Designing an antibody against HPr

The surface this antibody covers is a patch of helices and neighboring loops, with charged side chains set among nonpolar ones. It belongs to the phosphocarrier protein HPr from Gammaproteobacteria. The structures and binding effects described here may be plausible, but all are computed rather than measured.

The target sequence: MLTTQCTIVNAKGMHARAAAEVVKLAECYQSNITIKYQGKQVSADNLLNLLTLAANCGKTVEITAEGADEKQAIVALESLFHQGFYES

The starting antibody Fv: VH: EVQLVQSGAEVKKPGASVKVSCKASGYTLTDYFMHWVRQAPGQGLEWIGYIIPSVGLPTYRRKFQGRVTMTADTSTSTVYMELSSLRSEDTAVYYCARPLPGTPIPFILGYWGQGTLVTVSS VL: DVQVTQSPSSLSASVGDRVTITCRSSQSIKLLFGDHYLSWYLHKPGKAPQLLIYEASKRASGVPDRFSGSGSGTDFTLTISSLQPEDFATYYCQQINKGSVTFGQGTKVEIK

Here is the predicted structure of the unmutated complex.
Amino acid sequence: MLTTQCTIVNAKGMHARAAAEVVKLAECYQSNITIKYQGKQVSADNLLNLLTLAANCGKTVEITAEGADEKQAIVALESLFHQGFYES
Amino acid sequence: EVQLVQSGAEVKKPGASVKVSCKASGYTLTDYFMHWVRQAPGQGLEWIGYIIPSVGLPTYRRKFQGRVTMTADTSTSTVYMELSSLRSEDTAVYYCARPLPGTPIPFILGYWGQGTLVTVSS
Amino acid sequence: DVQVTQSPSSLSASVGDRVTITCRSSQSIKLLFGDHYLSWYLHKPGKAPQLLIYEASKRASGVPDRFSGSGSGTDFTLTISSLQPEDFATYYCQQINKGSVTFGQGTKVEIK
Repeated sequence: MLTTQCTIVNAKGMHARAAAEVVKLAECYQSNITIKYQGKQVSADNLLNLLTLAANCGKTVEITAEGADEKQAIVALESLFHQGFYES
Repeated sequence: EVQLVQSGAEVKKPGASVKVSCKASGYTLTDYFMHWVRQAPGQGLEWIGYIIPSVGLPTYRRKFQGRVTMTADTSTSTVYMELSSLRSEDTAVYYCARPLPGTPIPFILGYWGQGTLVTVSS
Repeated sequence: DVQVTQSPSSLSASVGDRVTITCRSSQSIKLLFGDHYLSWYLHKPGKAPQLLIYEASKRASGVPDRFSGSGSGTDFTLTISSLQPEDFATYYCQQINKGSVTFGQGTKVEIK
């Protein structure tokens, strides 16, 4: 099980398009991936629950991956967050 | 312009090893996975695996586990694939391939190297 | 592992023909974005493969609009609406499942 922290750098934060990018990535891996913010923890493959985090630009979330490909998943998620979900 | 330039053709005997290089330019190597795919004569495309160059972390298709080693050299923007215990059925063109930008799916192969022919013969 | 089967294995066609190639996976792509995990490639002898369609239906940059993809679940199609001389090649579908990549066996499109 691996845990990391990622900061949201895109202006719109974890809105519907950004959350969809997270779900697409999570669905490519075997590992169970969860995101925690302000005491709320949700599965990274659940679009609606990701939206409930309401994580805005500048906020830091905790990401946990557990499974055979947990290292690959964590590195990929760190890259996705660093790139601002491919938006400004 | 993104370019993936691979090392030249190799002729090997059964039981030997081959190490193919893929030099990346036009982007930062550590920003993307690098995949390897091969095509044996008369056969389709066969995925071998990928490496995450930023951490040197490979993932191999089960068929190749134990015979393949992928490494990355970020200082030269080059990835390597080494296949050991070569057999005649490993004769193939070997390609490196990089994911398409603008999607979080790191398995859509948008850019390809020119290919490296590896011939395994007695 | 997921297996993918293309149909037909080969076909002969004339310039201007409509060509349809199918890809069937052994397992359903039932995830929320399941059809985003299927891509199509073109491969000519002596050249690198070329991405044509990704996420089941999106054309890659520079790909002519005569190429289109459709389908969901286990059944996907690539359509070439009017075959051109440069389209004689082998076509591969690709499925992504749980960190693995599987290519179909290929469909060779030959000149009639």

Numbering runs sequentially along each chain. Antibody residues are marked heavy-chain or light-chain, and all others are the target's. At the start, the light chain lies over K24 and E27, the heavy-chain CDR3 loop covers L25 and C28, and heavy-chain CDR2 meets K71, Q72 and V75.

Q: What happens with light-chain Y37K?

A: The mutant is expected to be a stronger binder and becomes the best design so far. The tyrosine hydrogen-bonds to E27 and the backbone of K24 while resting against E27 and C28. Lysine keeps the backbone bond and the packing, and forms a salt bridge with E27. Pairing that charge probably explains the gain.

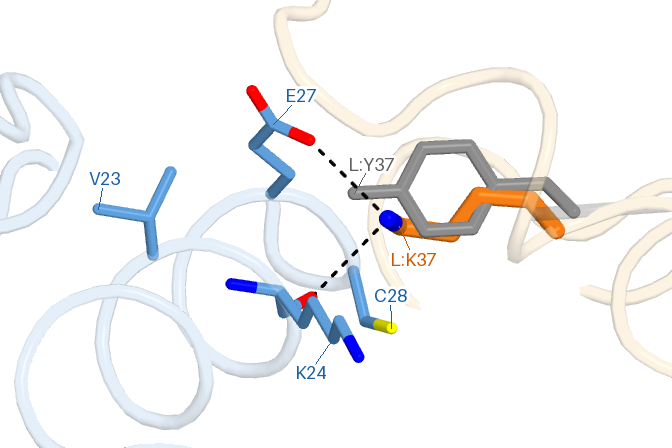
Light-chain Y37K near K24, E27 and C28, with the old side chain gray, the new one orange and target residues blue. Only one of the repeated predictions is pictured each time, with dashes for its possible hydrogen bonds; the discussion ignores those that don't recur across predictions.

Q: Suppose we add heavy-chain P106L and light-chain L31I?

A: The pair comes out behind in the prediction and is dropped. The light-chain isoleucine loses leucine's contact with E27. Heavy-chain P104 leaves E21 and L80, and heavy-chain I105 leaves C28. The replaced proline may help shape that loop, though either mutation could be responsible.

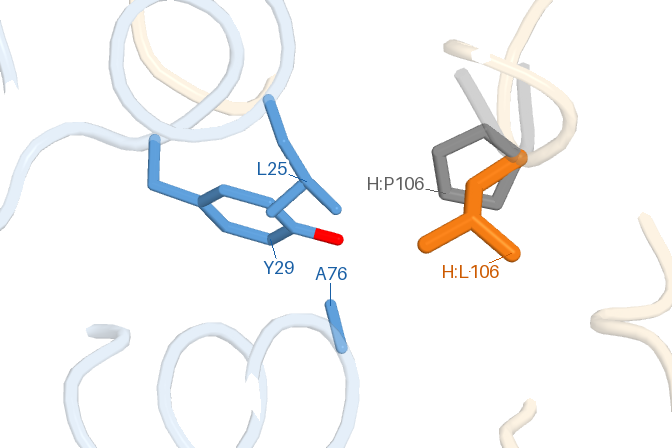
Heavy-chain P106L with target L25, Y29 and A76.

Q: How about light-chain I96L and G99K?

A: The prediction is about level, so neither is kept. Leucine only grazes C28, where isoleucine sat snugly, and lysine loses glycine's backbone hydrogen bond to it. The antibody shifts, and heavy-chain D31 forms a salt bridge with K71, which may offset the losses.

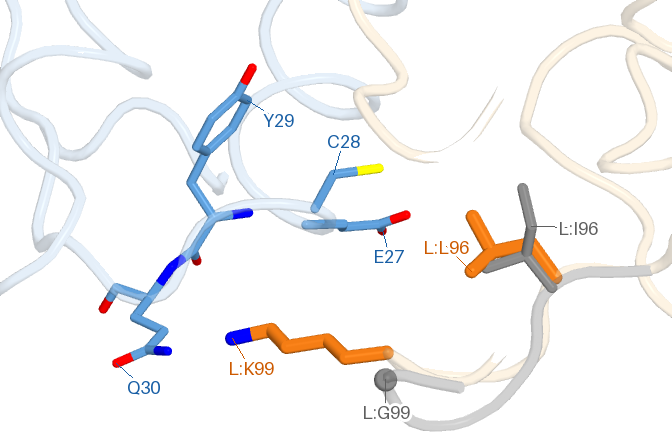
Light-chain I96L and G99K near target E27 through Q30, with the old binder laid onto the new pose.

Q: What does light-chain F33D do?

A: Computed binding is essentially unchanged, and phenylalanine stays. Its ring lies across A20, V23, K24 and E27, whereas aspartate gives that up and puts a negative charge near E27. New hydrogen bonds from light-chain H36 and K37 to the target's backbone may compensate for what looks like a costly exchange.

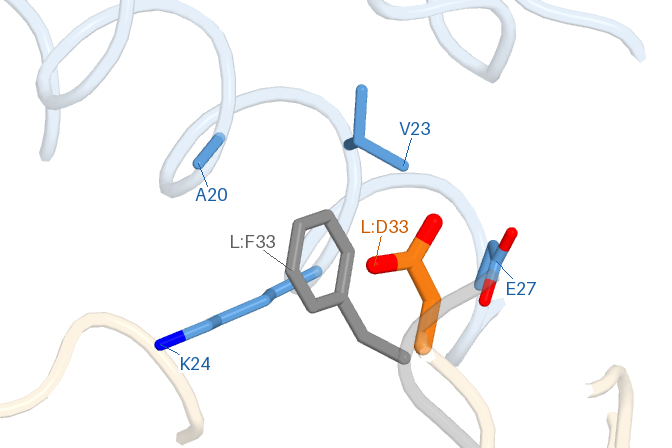
Light-chain F33D with target A20, V23, K24 and E27.

Q: And heavy-chain Y50I together with light-chain L32K?

A: The mutant is predicted to bind about as well and is set aside. The lysine trades leucine's nonpolar contacts with V23 and L47 for a salt bridge and a hydrogen bond to D45. The isoleucine largely loses tyrosine's contact with Q72, while heavy-chain F33 settles against Q72, V75 and A76. Gains and losses seem to cancel.

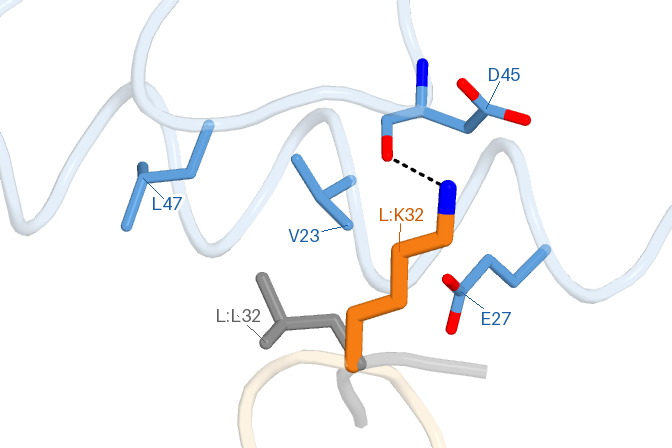
Light-chain L32K with target V23, E27, D45 and L47.

Q: Where do light-chain L31G, G34A and S100T take us?

A: The combination is computed to be favorable, and all three are carried forward. Glycine gives up most of leucine's contact with E27, alanine only brushes that residue, and threonine makes no lasting contact, so direct interactions explain little. Elsewhere, heavy-chain P104 now meets K24 and heavy-chain P106 meets L25. The loops may seat better, but no single mutation can take the credit.

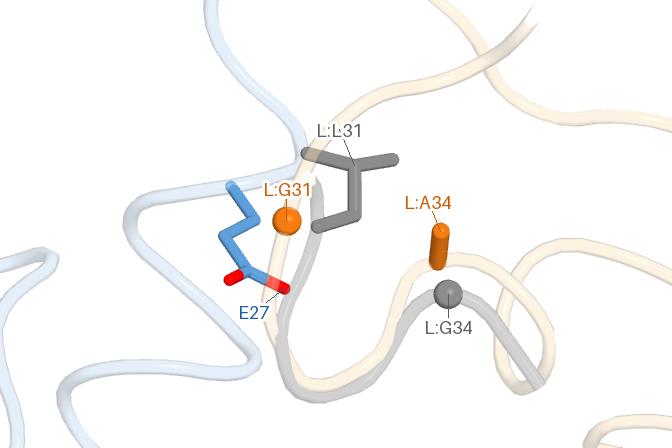
Light-chain L31G and G34A beside target E27.

Q: What follows from light-chain G31L, H36K and K37Y?

A: This mutant falls far behind in the prediction and is discarded. Leucine regains contact with E27, but tyrosine offers that residue a neutral hydrogen bond in place of the salt bridge. The new lysine loses histidine's contact with K24, plausibly because like charges repel.

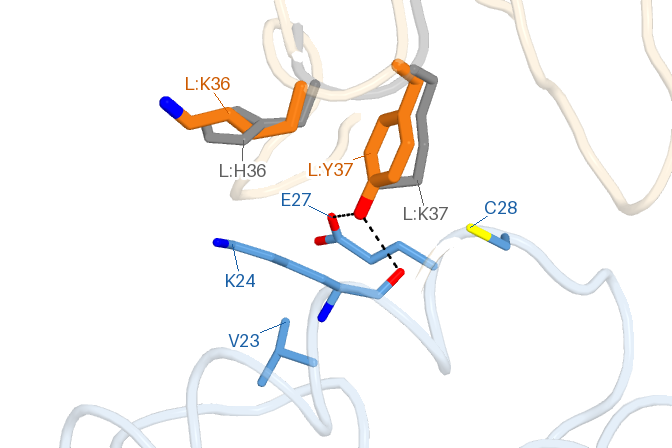
Light-chain K37Y and H36K with target K24, E27 and C28.

Q: How does heavy-chain I105P fare?

A: It is expected to be a much weaker binder, so isoleucine remains. Proline still touches C28, but the flanking heavy-chain prolines lose L80 and L25, and light-chain E55 loses its salt bridge with K24. Proline restricts the backbone, and three in a row probably force a loop shape that fits this surface poorly.

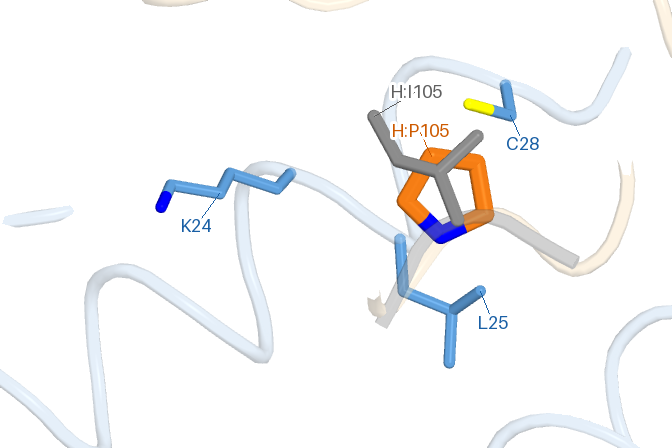
Heavy-chain I105P with target K24, L25 and C28.

Q: What if light-chain I29F accompanies light-chain H36K and K37Y?

A: The set is computed to be unfavorable and is not kept. Phenylalanine reaches E27, which isoleucine did not. Yet the new lysine again fails to engage K24, and tyrosine again removes the salt bridge to E27. The added packing apparently cannot make up for poorer charge matching.

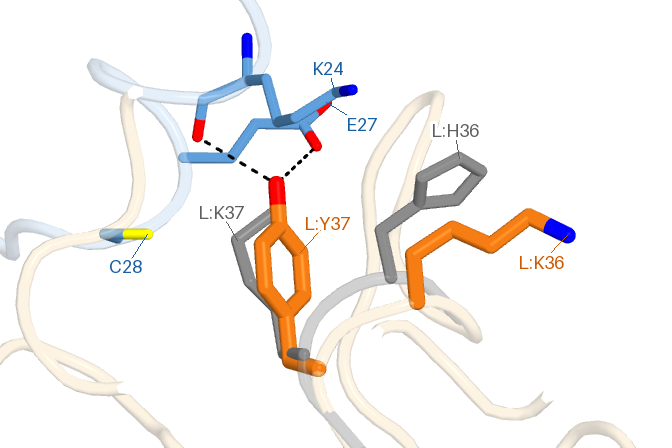
Light-chain K37Y and H36K beside target K24, E27 and C28.

Q: What would you expect from light-chain G31Y, L32I and F33V?

A: Predicted binding is far weaker, and the best design so far stands. Tyrosine leans on E27, but the backbone hydrogen bonds from light-chain positions 32 and 33 to E27 disappear, as does the salt bridge from light-chain K37. Valine retains only A20 from the ring's footprint. Since losing that ring was tolerated earlier, the wider disruption around E27 is the likelier cause.

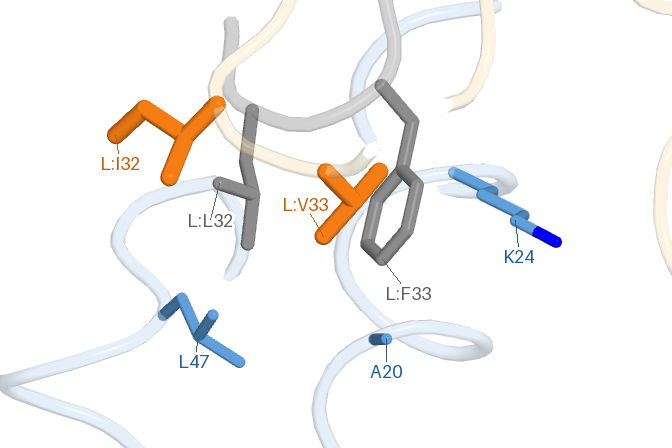
Light-chain F33V and L32I with target A20, K24 and L47, the old binder overlaid on the new pose.

Q: How do light-chain G31L, K37Y and T100S compare?

A: These reversions are computed to be strongly unfavorable and are rejected. Leucine and tyrosine both lie against E27, and serine, like threonine, stays clear of the target. The salt bridge to E27 is gone, along with the one between light-chain E55 and K24, which again suggests that packing here is a poor substitute for paired charges.

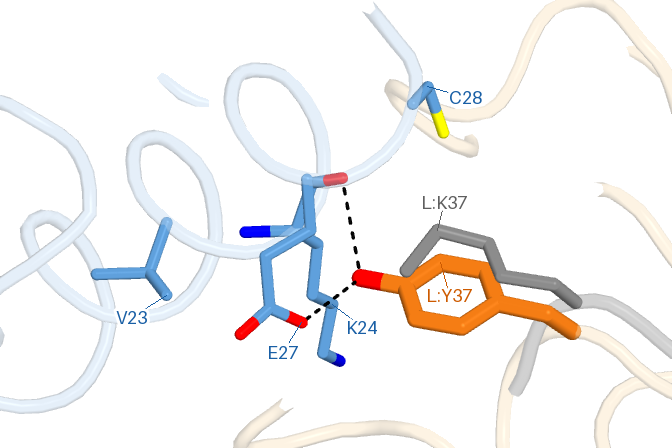
Light-chain K37Y with target V23, K24, E27 and C28.

Q: What about light-chain G31D alone?

A: It comes out behind in the prediction, so glycine stays. Where glycine hardly reaches E27, aspartate presses a like charge against it. Heavy-chain contacts with K24 and L25 and the light-chain E55 salt bridge also go, so local repulsion may unsettle the neighboring loops.

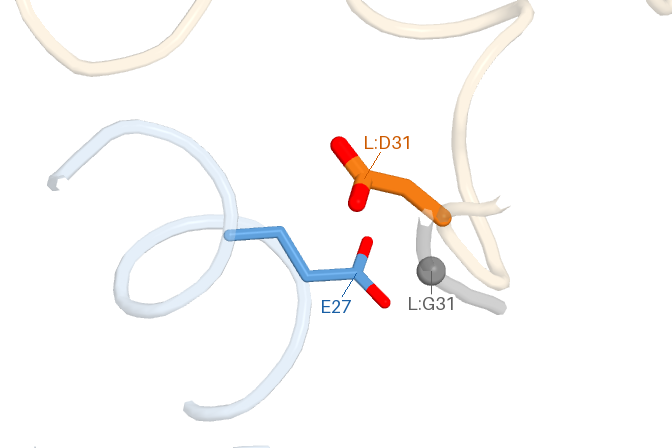
Light-chain G31D beside target E27.

Q: Suppose heavy-chain F107L joins light-chain G31N and L32M?

A: A much weaker binder is expected, and none of these is retained. The heavy-chain leucine loses most of the ring's contact with C28 and Y29. Asparagine hydrogen-bonds to E27, but methionine gives up both the backbone bond to E27 and the contact with L47. The whole antibody shifts, making the blame hard to divide.

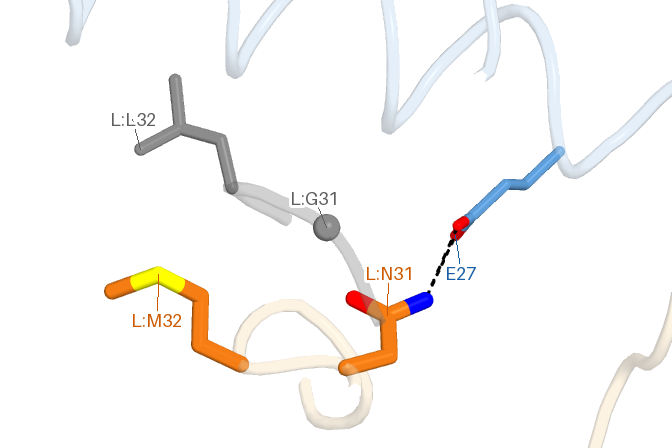
Light-chain L32M and G31N near target E27, with the old binder superimposed on the new pose.

Q: What comes of light-chain L32H and A34N?

A: The pair is computed to be unfavorable and is left out. Histidine keeps the backbone bond to E27 and exchanges contact with L47 for a hydrogen bond to the D45 backbone, while asparagine loses alanine's faint touch on E27. Light-chain K37 also loses its salt bridge, which may be the greater cost.

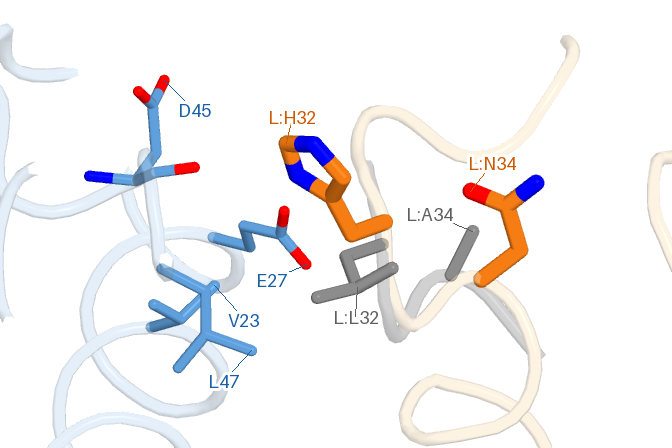
Light-chain L32H and A34N with target V23, E27, D45 and L47.

Q: And heavy-chain F33D with light-chain H36D?

A: This mutant comes out ahead in the prediction and becomes the best design so far. Where histidine simply rested against K24, the light-chain aspartate forms a salt bridge. The heavy-chain phenylalanine only skimmed Y29 and A76, and its replacement has no stable contact. The new charge pair is a tempting explanation, but the mutations arrive together.

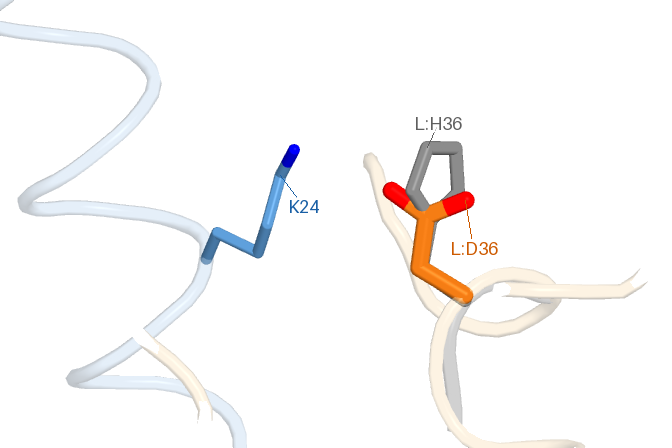
Light-chain H36D beside target K24.

Q: From there, what does light-chain D36S do?

A: It is computed to be roughly neutral, and aspartate is kept. Serine touches K24 without a salt bridge, and light-chain F33 loses its packing against E27. That bridge therefore seems dispensable, and the previous gain may owe something to removing the histidine or to the heavy-chain mutation.

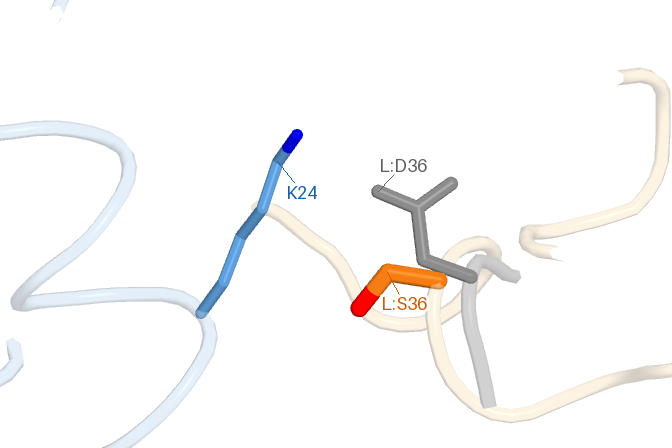
Light-chain D36S beside target K24.

The best design overall carries heavy-chain F33D and light-chain L31G, G34A, H36D, Y37K and S100T. It is expected to be a much stronger binder than the start, and its interface is modelled with confidence.

Its sequence: VH: EVQLVQSGAEVKKPGASVKVSCKASGYTLTDYDMHWVRQAPGQGLEWIGYIIPSVGLPTYRRKFQGRVTMTADTSTSTVYMELSSLRSEDTAVYYCARPLPGTPIPFILGYWGQGTLVTVSS VL: DVQVTQSPSSLSASVGDRVTITCRSSQSIKGLFADDKLSWYLHKPGKAPQLLIYEASKRASGVPDRFSGSGSGTDFTLTISSLQPEDFATYYCQQINKGTVTFGQGTKVEIK

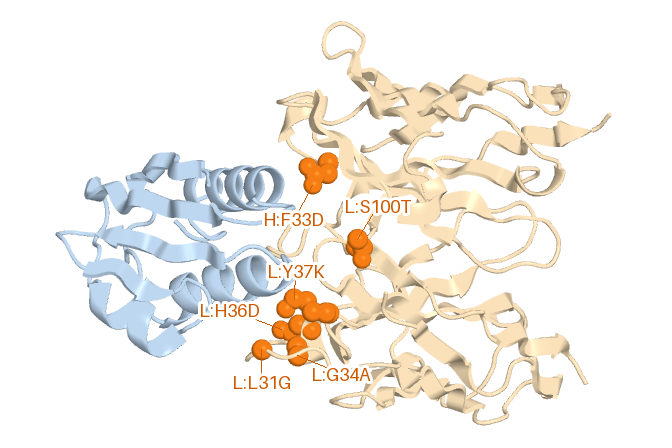
The final complex, with the target pale blue, the antibody pale orange and side chains that differ from the start as orange spheres.

So what does this target want from a binder? The predictions most clearly favor a lysine at light-chain position 37 to pair with E27, supported by backbone hydrogen bonds from light-chain positions 32 and 33. Near K24, they favor keeping the light-chain E55 salt bridge and having a small polar or acidic residue at light-chain position 36. Glycine appears to suit light-chain position 31, although only aspartate is compared with it in isolation.

Over L25, C28, Y29 and L80, the favored designs keep the nonpolar heavy-chain run of P104, I105, P106 and F107, whose shape seems to matter along with its chemistry. The heavy-chain contacts around Q72 and the ring of light-chain F33 look more negotiable. The predictions argue against proline at heavy-chain position 105, an acid at light-chain position 31, and combinations that gain local packing while leaving E27 without its positive partner.